# A nanobody against a stress-response A/B barrel protein

The starting design is a 116-residue nanobody that lies along the helices of its target, a stress-response A/B barrel domain-containing protein from Bacteroidia. All structures here are computed, and every effect comes from a model's assessment of the interface rather than a measurement.

Target sequence: MKNAPSDVLVHHVYFWLHEPDSPDAREQMQRALEELSTIETIRYAHLGVPAATESRDVVDHSYTYSLMLFFDSKEDQDSYQIDSQHLQFVEENQHLWERVIVYDSVKW

Starting design: EVQLVESGGGQVETGGSLRLSCQASGSTSSIDLMAWFRQRPGKEREFVATILISNGYTTYGSSVKGRFTISRDNAKSTVYLQMNSLKPEDTAVYYCYALVGFFDSWGQGTQVTVSS

In silico complex, binder last:
Amino acid sequence: MKNAPSDVLVHHVYFWLHEPDSPDAREQMQRALEELSTIETIRYAHLGVPAATESRDVVDHSYTYSLMLFFDSKEDQDSYQIDSQHLQFVEENQHLWERVIVYDSVKW
Amino acid sequence: EVQLVESGGGQVETGGSLRLSCQASGSTSSIDLMAWFRQRPGKEREFVATILISNGYTTYGSSVKGRFTISRDNAKSTVYLQMNSLKPEDTAVYYCYALVGFFDSWGQGTQVTVSS
Repeated sequence: MKNAPSDVLVHHVYFWLHEPDSPDAREQMQRALEELSTIETIRYAHLGVPAATESRDVVDHSYTYSLMLFFDSKEDQDSYQIDSQHLQFVEENQHLWERVIVYDSVKW
Repeated sequence: EVQLVESGGGQVETGGSLRLSCQASGSTSSIDLMAWFRQRPGKEREFVATILISNGYTTYGSSVKGRFTISRDNAKSTVYLQMNSLKPEDTAVYYCYALVGFFDSWGQGTQVTVSS
């Protein structure tokens, strides 16, 4: 039975790569994101690229990769942040990206 | 950009204590977490301890849990590693680490030597 006060937190990250057209950079980034998403406290992960939707002023297709992670609580996200796999992800792969933006949200 | 300077390393007998310090400079208000890693002779670098700067949440490597304590002084942009009950296998170069978003910074390392 699920606890009633659980707050689902969505951690949504957008990456812009230095070389977004490089097959080697893309292969490394995809492997890295897959490995990152194995961290135990992640409830659900969606790993994506910009969808081929219409270009509109409010739609930003300029990013290279999207990482959307669901956590059962702020505590689970904090545990993810300090997990050694997360630190290793940054150490090994930060040379790939030039810009990163995060949007964290909870259910209303 | 963040620069990290470690201090407090040295030689100590088995069972002794040392306190390492790591002072951050530069864009220190942007630091999300700080950590300690170590590299023992002939081994790969390994995780020791991490602290989230905003709320002080911590985690430890299994080999040091219960003996080492990471702490912070946000006013000085400094984290500490209190190392108690030191053993010869704790002999290593200890590195300070900081994470700013999705970019990290590393210190130059400080040597800790535990003699029998």

Numbering runs sequentially along each chain, not by an antibody scheme. The binder's CDR2 covers target Asp78 and Ile82, while CDR1 and the framework meet target Leu87. From CDR3, Phe102 reaches hydrophobic residues on the target's strands. Every change is made in the binder, on the best design so far, which is initially the starting design.

## CDR1 and CDR2 along the helical face

Problem: What does p.Asn55Asp do in CDR2?

Solution: Predicted affinity falls. Asn55 hydrogen-bonds to target Asp78. Aspartate gains a salt bridge to target Lys74 but puts negative charge beside Asp78, and that repulsion probably outweighs the gain.

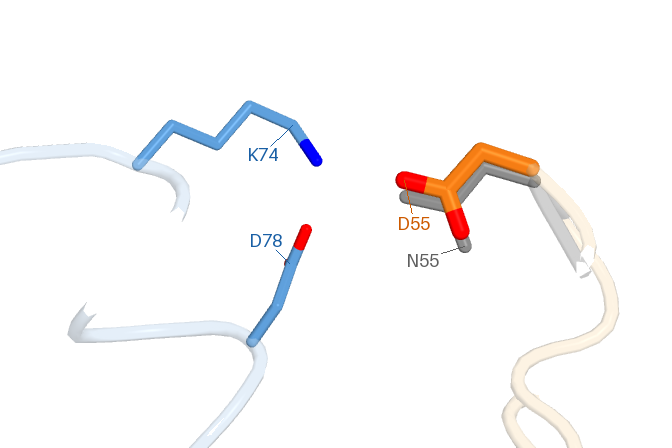
The p.Asn55Asp change near target Lys74 and Asp78, with the old side chain gray, the new one orange and target residues blue. The close-ups each come from a single predicted structure, whose polar contacts are dashed; the text counts only contacts that most of the models share.

Problem: How does CDR1 take p.Ala35Asp?

Solution: The design is less likely to bind, by the model. Either residue only grazes target Leu87, but binder Phe47 loses target Ser84, and binder Tyr57 loses target Asp78 and Ser79. A charge beside a hydrophobic leucine may unsettle the fit.

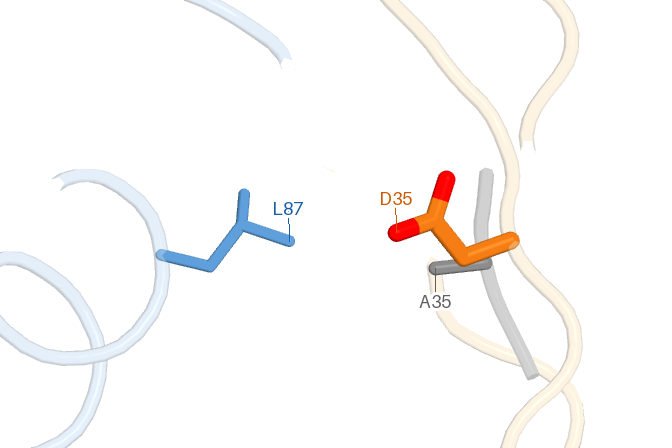
The p.Ala35Asp change beside target Leu87.

Problem: What happens with p.Ala35Lys in CDR1 and p.Tyr57Phe in CDR2 together?

Solution: Predicted affinity falls sharply. Ala35 sits at the edge of target Leu87 and Tyr57 rests on target Asp78, Ser79 and Ile82, but the changed binder cannot be placed reliably. Charge at 35 is again a suspect, though the lost hydroxyl at 57 could also matter.

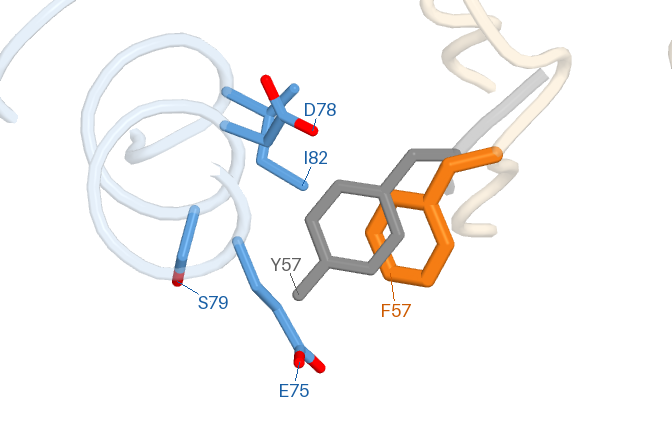
The p.Tyr57Phe change with target Glu75, Asp78, Ser79 and Ile82.

Problem: How does p.Thr50Asn fare in CDR2?

Solution: It is predicted to impair binding. Like threonine, asparagine lies against target Ile82, and it adds a hydrogen bond to that residue's backbone. The bond may not repay the cost of fitting a larger, polar group beside isoleucine.

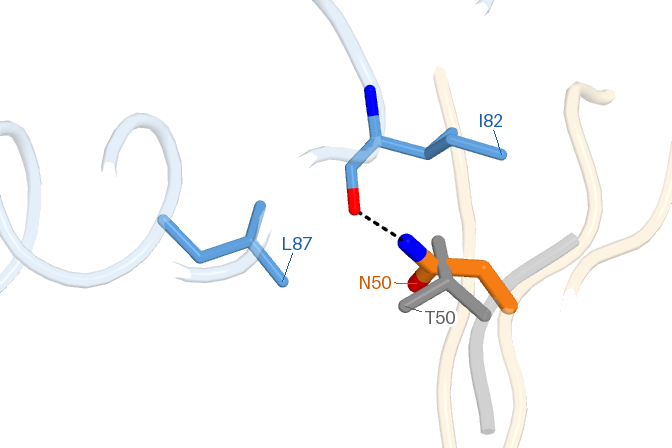
The p.Thr50Asn change near target Ile82 and Leu87.

Problem: What follows from p.Leu33Trp in CDR1?

Solution: By the model, binding becomes far less likely. Tryptophan keeps leucine's contacts with target Ile82 and Leu87, and adds packing and a backbone hydrogen bond at target Gln81. However, framework Phe47 and Trp106 lose target Ser84 and Glu91, respectively, suggesting that the bulky ring pries the surfaces apart.

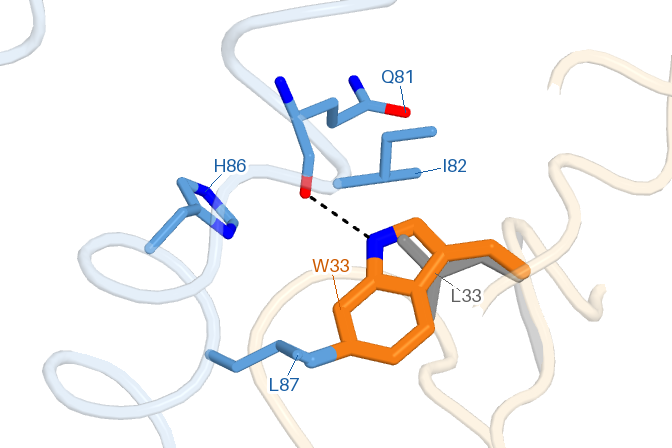
The p.Leu33Trp change among target Gln81, Ile82, His86 and Leu87.

Problem: What do p.Leu52Phe and p.Thr58Lys do together in CDR2?

Solution: The pair is predicted to impair binding severely. Leu52 touches target Asp78 and Ile82, whereas phenylalanine keeps only Asp78. Lys58 loses threonine's faint contact with Ile82. Binder Tyr57 also leaves target Ser79 and Ile82, and binder Phe47 leaves target Ser84. Uncovering Ile82 is a plausible cause, but the two changes cannot be separated.

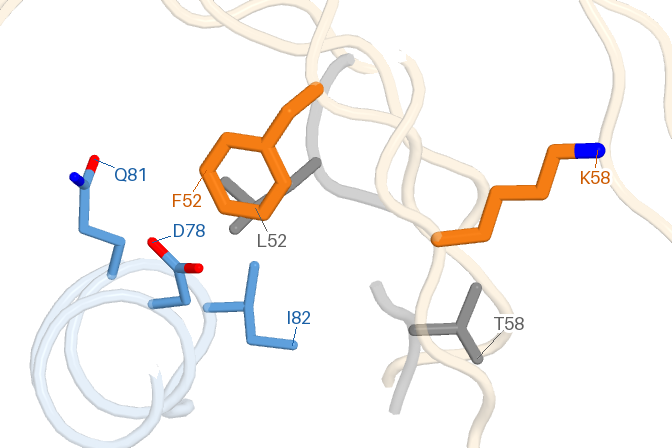
The p.Leu52Phe and p.Thr58Lys changes with target Asp78, Gln81 and Ile82.

Problem: What is the effect of p.Thr50Phe in CDR2?

Solution: Predicted affinity drops steeply. Threonine fits against target Ile82, but with phenylalanine the model finds no dependable arrangement of the complex. The ring is probably too large for this spot.

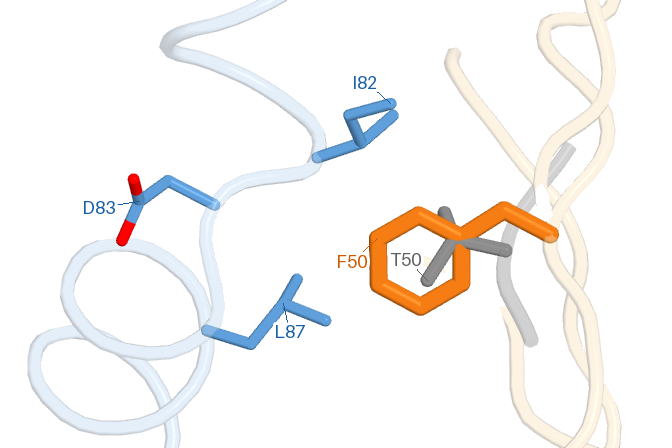
The p.Thr50Phe change near target Ile82, Asp83 and Leu87.

## CDR3 and neighboring loops, from target Trp97 to the helices

Problem: What does p.Phe103Asn do in CDR3?

Solution: The model makes this design less likely to bind. Phe103 rests against target Trp97, while asparagine merely brushes target Val90, Gln94 and Trp97. Binder Tyr57 also loses target Ser79 and Ile82. A small amide seems a poor replacement for contact between aromatic rings.

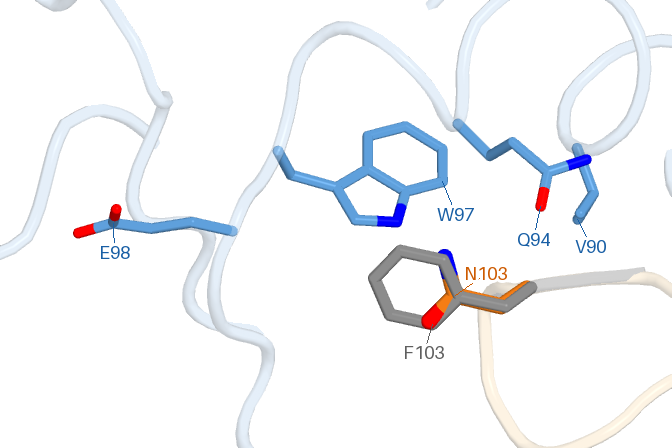
The p.Phe103Asn change with target Val90, Gln94, Trp97 and Glu98.

Problem: And p.Phe103Ala at the same position?

Solution: Predicted affinity falls here too. Alanine skims target Val90 and Gln94 and misses Trp97 altogether. Since polar and nonpolar replacements both do worse, losing the ring is the likely cause.

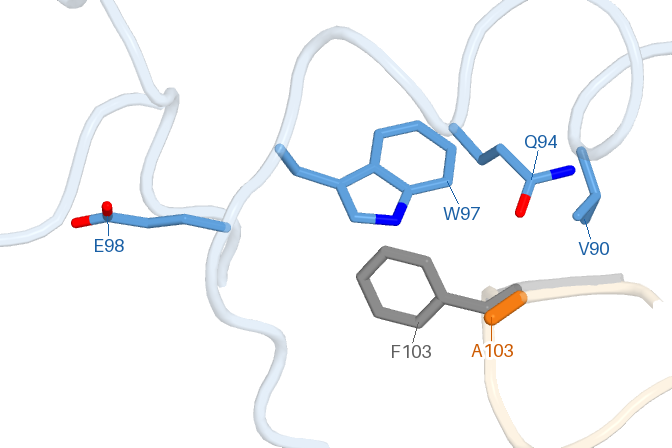
The p.Phe103Ala change with target Val90, Gln94, Trp97 and Glu98.

Problem: How does p.Leu33Val fare in CDR1?

Solution: It is predicted to improve binding and is carried forward. Valine keeps target Ile82 but gives up Leu87 in this structure, and binder Asp104 loses target Val90. Those losses do not explain the gain, although the tryptophan result also suggests that space here is limited.

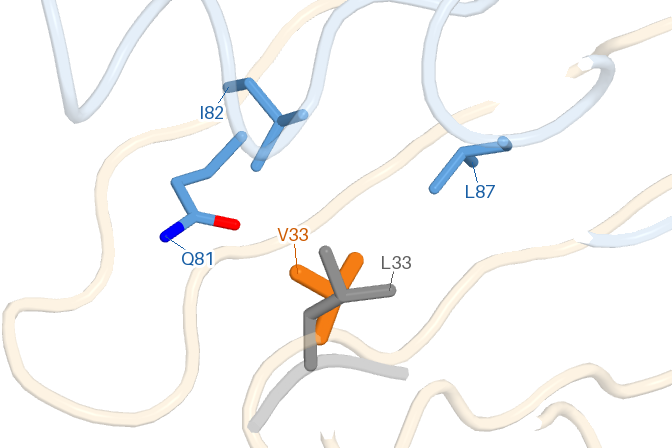
The p.Leu33Val change near target Gln81, Ile82 and Leu87.

Problem: What comes of pairing p.Phe102Tyr with p.Asp104Ala in CDR3?

Solution: Predicted affinity rises, making this the best design so far. Tyrosine retains phenylalanine's contacts with target Val13, Phe15, Phe89, Trp97, Val100 and Val102, and its hydroxyl adds hydrogen bonds to target His11 and Tyr80. Ala104 loses aspartate's side-chain hydrogen bond to target Gln94 but keeps the backbone one.

Elsewhere, binder Val33 gains target Gln81, binder Phe103 gains target Val100, and binder Arg45 loses its salt bridge to target Glu91. The hydroxyl seems to suit the pocket's polar groups, but neither change can be credited alone.

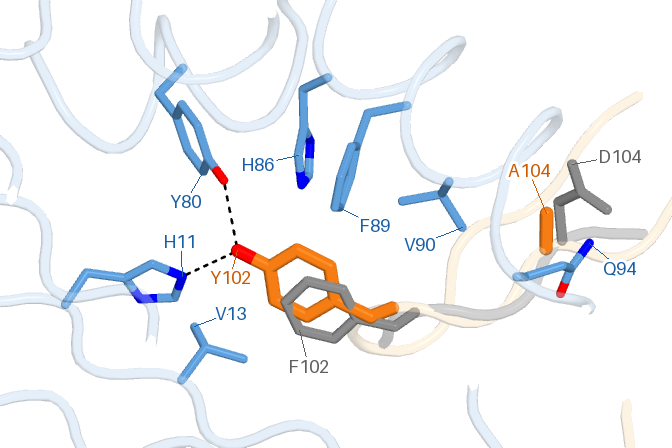
The p.Phe102Tyr and p.Asp104Ala changes with target His11, Val13, Tyr80, His86, Phe89, Val90 and Gln94.

Problem: What does p.Tyr97Ile do at the base of CDR3?

Solution: Predicted affinity holds about level, and Tyr97 stays. Tyrosine lies against target Leu87 and hydrogen-bonds to its backbone, whereas isoleucine makes no lasting contact. The salt bridge from binder Arg45 to target Glu91 returns, perhaps compensating.

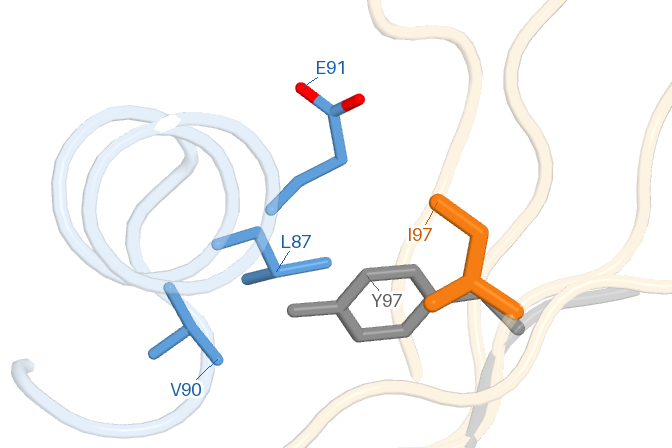
The p.Tyr97Ile change near target Leu87, Val90 and Glu91.

Problem: How do p.Leu52Arg in CDR2 and p.Ala104Leu in CDR3 fare together?

Solution: The design is much less likely to bind, by the model. Arg52 forms a salt bridge with target Asp78, but loses Ile82 and approaches the like-charged target Lys74. Leu104 keeps the backbone bond to target Gln94 and adds contact with target Leu87, Val90 and Glu91.

Meanwhile, binder Tyr97 abandons Leu87 for a hydrogen bond to Glu91, which binder Trp106 no longer touches. Repulsion at 52 or crowding at 104 could be responsible.

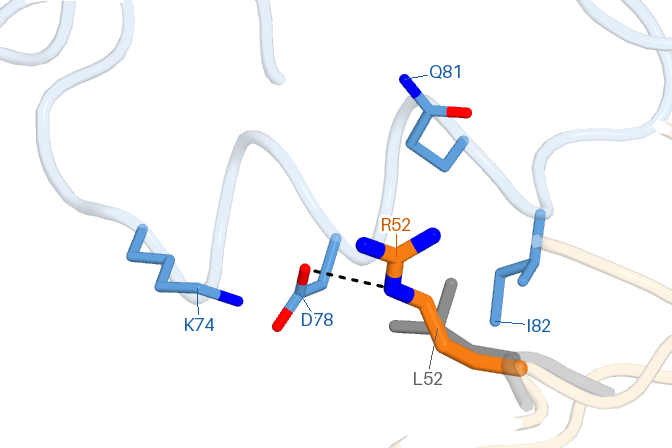
The p.Leu52Arg change with target Lys74, Asp78, Gln81 and Ile82.

## CDR2 and CDR3 around target Ile82 and Val90

Problem: What happens with p.Thr50Ala in CDR2?

Solution: By the model, binding becomes more likely, and this is now the best design so far. Threonine here touches target Ile82 and Leu87, and alanine only Ile82. Given the asparagine and phenylalanine results, a smaller side chain probably lets the surfaces settle together.

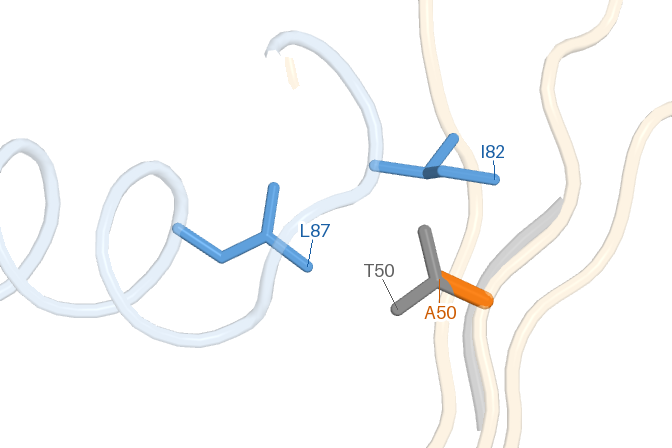
The p.Thr50Ala change beside target Ile82 and Leu87.

Problem: How does CDR3 respond to p.Leu99Phe?

Solution: Predicted affinity declines. Leucine meets target Val90, and phenylalanine also reaches target His86 and Leu87. The added contacts do not explain the decline, though the rigid ring may crowd the helix.

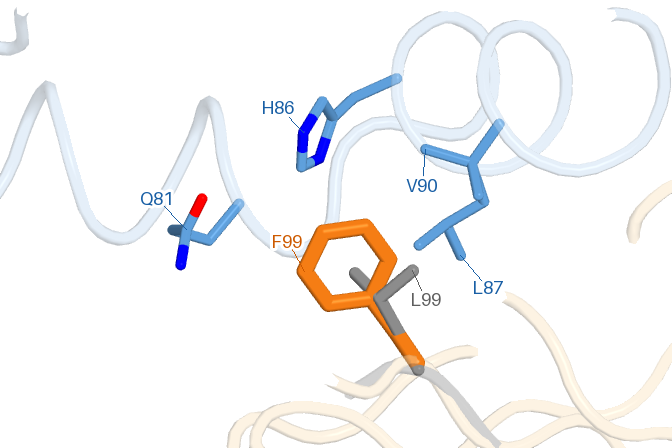
The p.Leu99Phe change among target Gln81, His86, Leu87 and Val90.

Problem: What do p.Ala50Val and p.Thr59Ile do together in CDR2?

Solution: They are predicted to impair binding. Both positions still touch target Ile82, and Val50 adds target Leu87, but binder Val33 loses its regained contact with Leu87 and binder Tyr57 loses target Asp78. Crowding at 50 would fit the other variants there, although Ile59 may contribute.

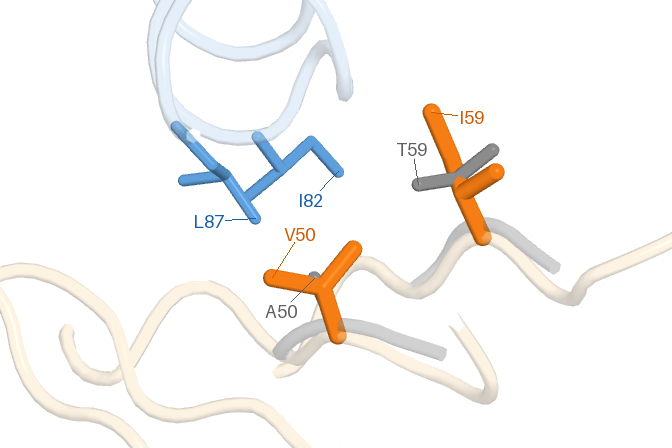
The p.Ala50Val and p.Thr59Ile changes near target Ile82 and Leu87.

Problem: What is the effect of p.Tyr102Glu in CDR3?

Solution: Binding is predicted to be about the same, so Tyr102 remains. Glutamate loses the hydrogen bonds to target His11 and Tyr80 and much of the hydrophobic contact. It still touches target Trp97 and Val100, keeps the backbone bond to Trp97, and hydrogen-bonds to target His86. The contacts do not readily explain why so large a swap costs so little.

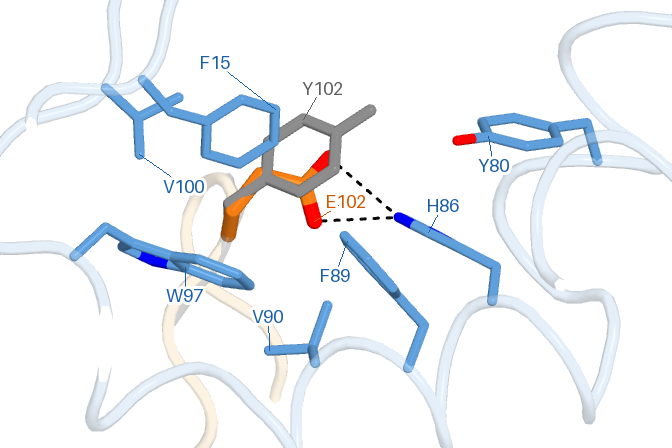
The p.Tyr102Glu change with target Phe15, Tyr80, His86, Phe89, Val90, Trp97 and Val100.

Problem: What does p.Thr58Asn do in CDR2?

Solution: Predicted affinity hardly moves, and the change is not kept. Both residues only graze target Ile82, so this polar exchange probably falls outside the core of the interface.

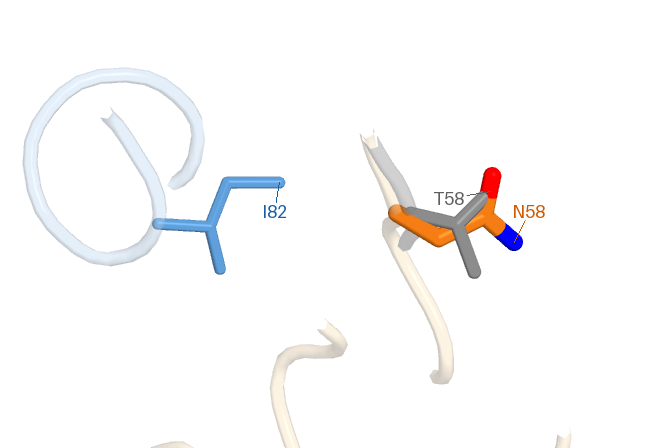
The p.Thr58Asn change near target Ile82.

Problem: How does p.Ile51Met fare in CDR2?

Solution: The design is about as likely to bind, by the model, and Ile51 is retained. Methionine, like isoleucine, makes only glancing contact with target Ile82, which may explain the indifference.

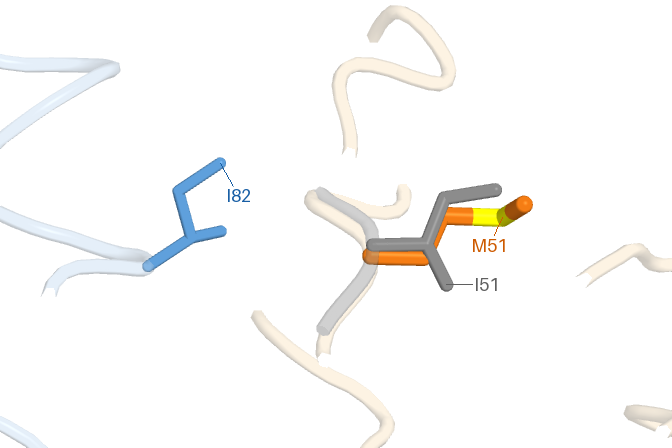
The p.Ile51Met change near target Ile82.

## The whole interface

The best design overall carries p.Leu33Val, p.Thr50Ala, p.Phe102Tyr and p.Asp104Ala. Its interface is confidently modelled, and its predicted affinity is far above that of the starting design.

Final design: EVQLVESGGGQVETGGSLRLSCQASGSTSSIDVMAWFRQRPGKEREFVAAILISNGYTTYGSSVKGRFTISRDNAKSTVYLQMNSLKPEDTAVYYCYALVGYFASWGQGTQVTVSS

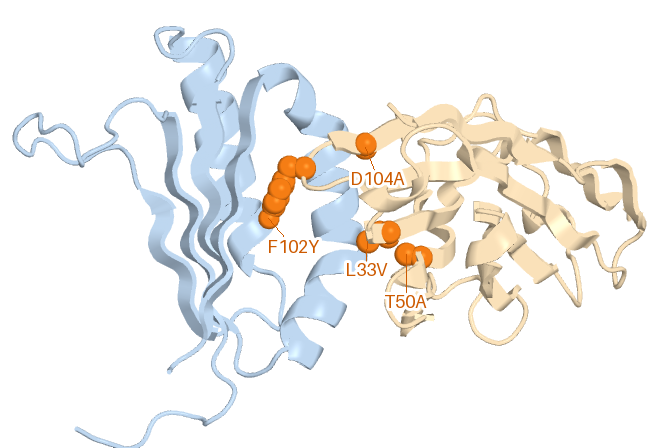
The final complex, with the target pale blue, the binder pale orange and side chains that differ from the start as orange spheres.

Around target Ile82 and Leu87, the predictions favor compact nonpolar side chains on the binder: valine at 33 and alanine at 35 and 50, with Leu52 and Tyr57 left in place. Target Asp78 appears to prefer the neutral hydrogen-bond partner Asn55 to another acid.

In CDR3, they favor Leu99 against target Val90, Phe103 against target Trp97, and Tyr102 together with Ala104, which make backbone bonds to target Trp97 and Gln94, respectively. Tyr102 fills the pocket over the strands, although glutamate does about as well. Binder positions 51, 58 and 97 also tolerate the single changes tried.

The predictions argue against bulky rings at binder positions 33, 50 and 99, negative charge at 35 or 55, and small side chains at 103. On this target, added contacts often come with lower predicted affinity, so close fit appears to matter more than reach.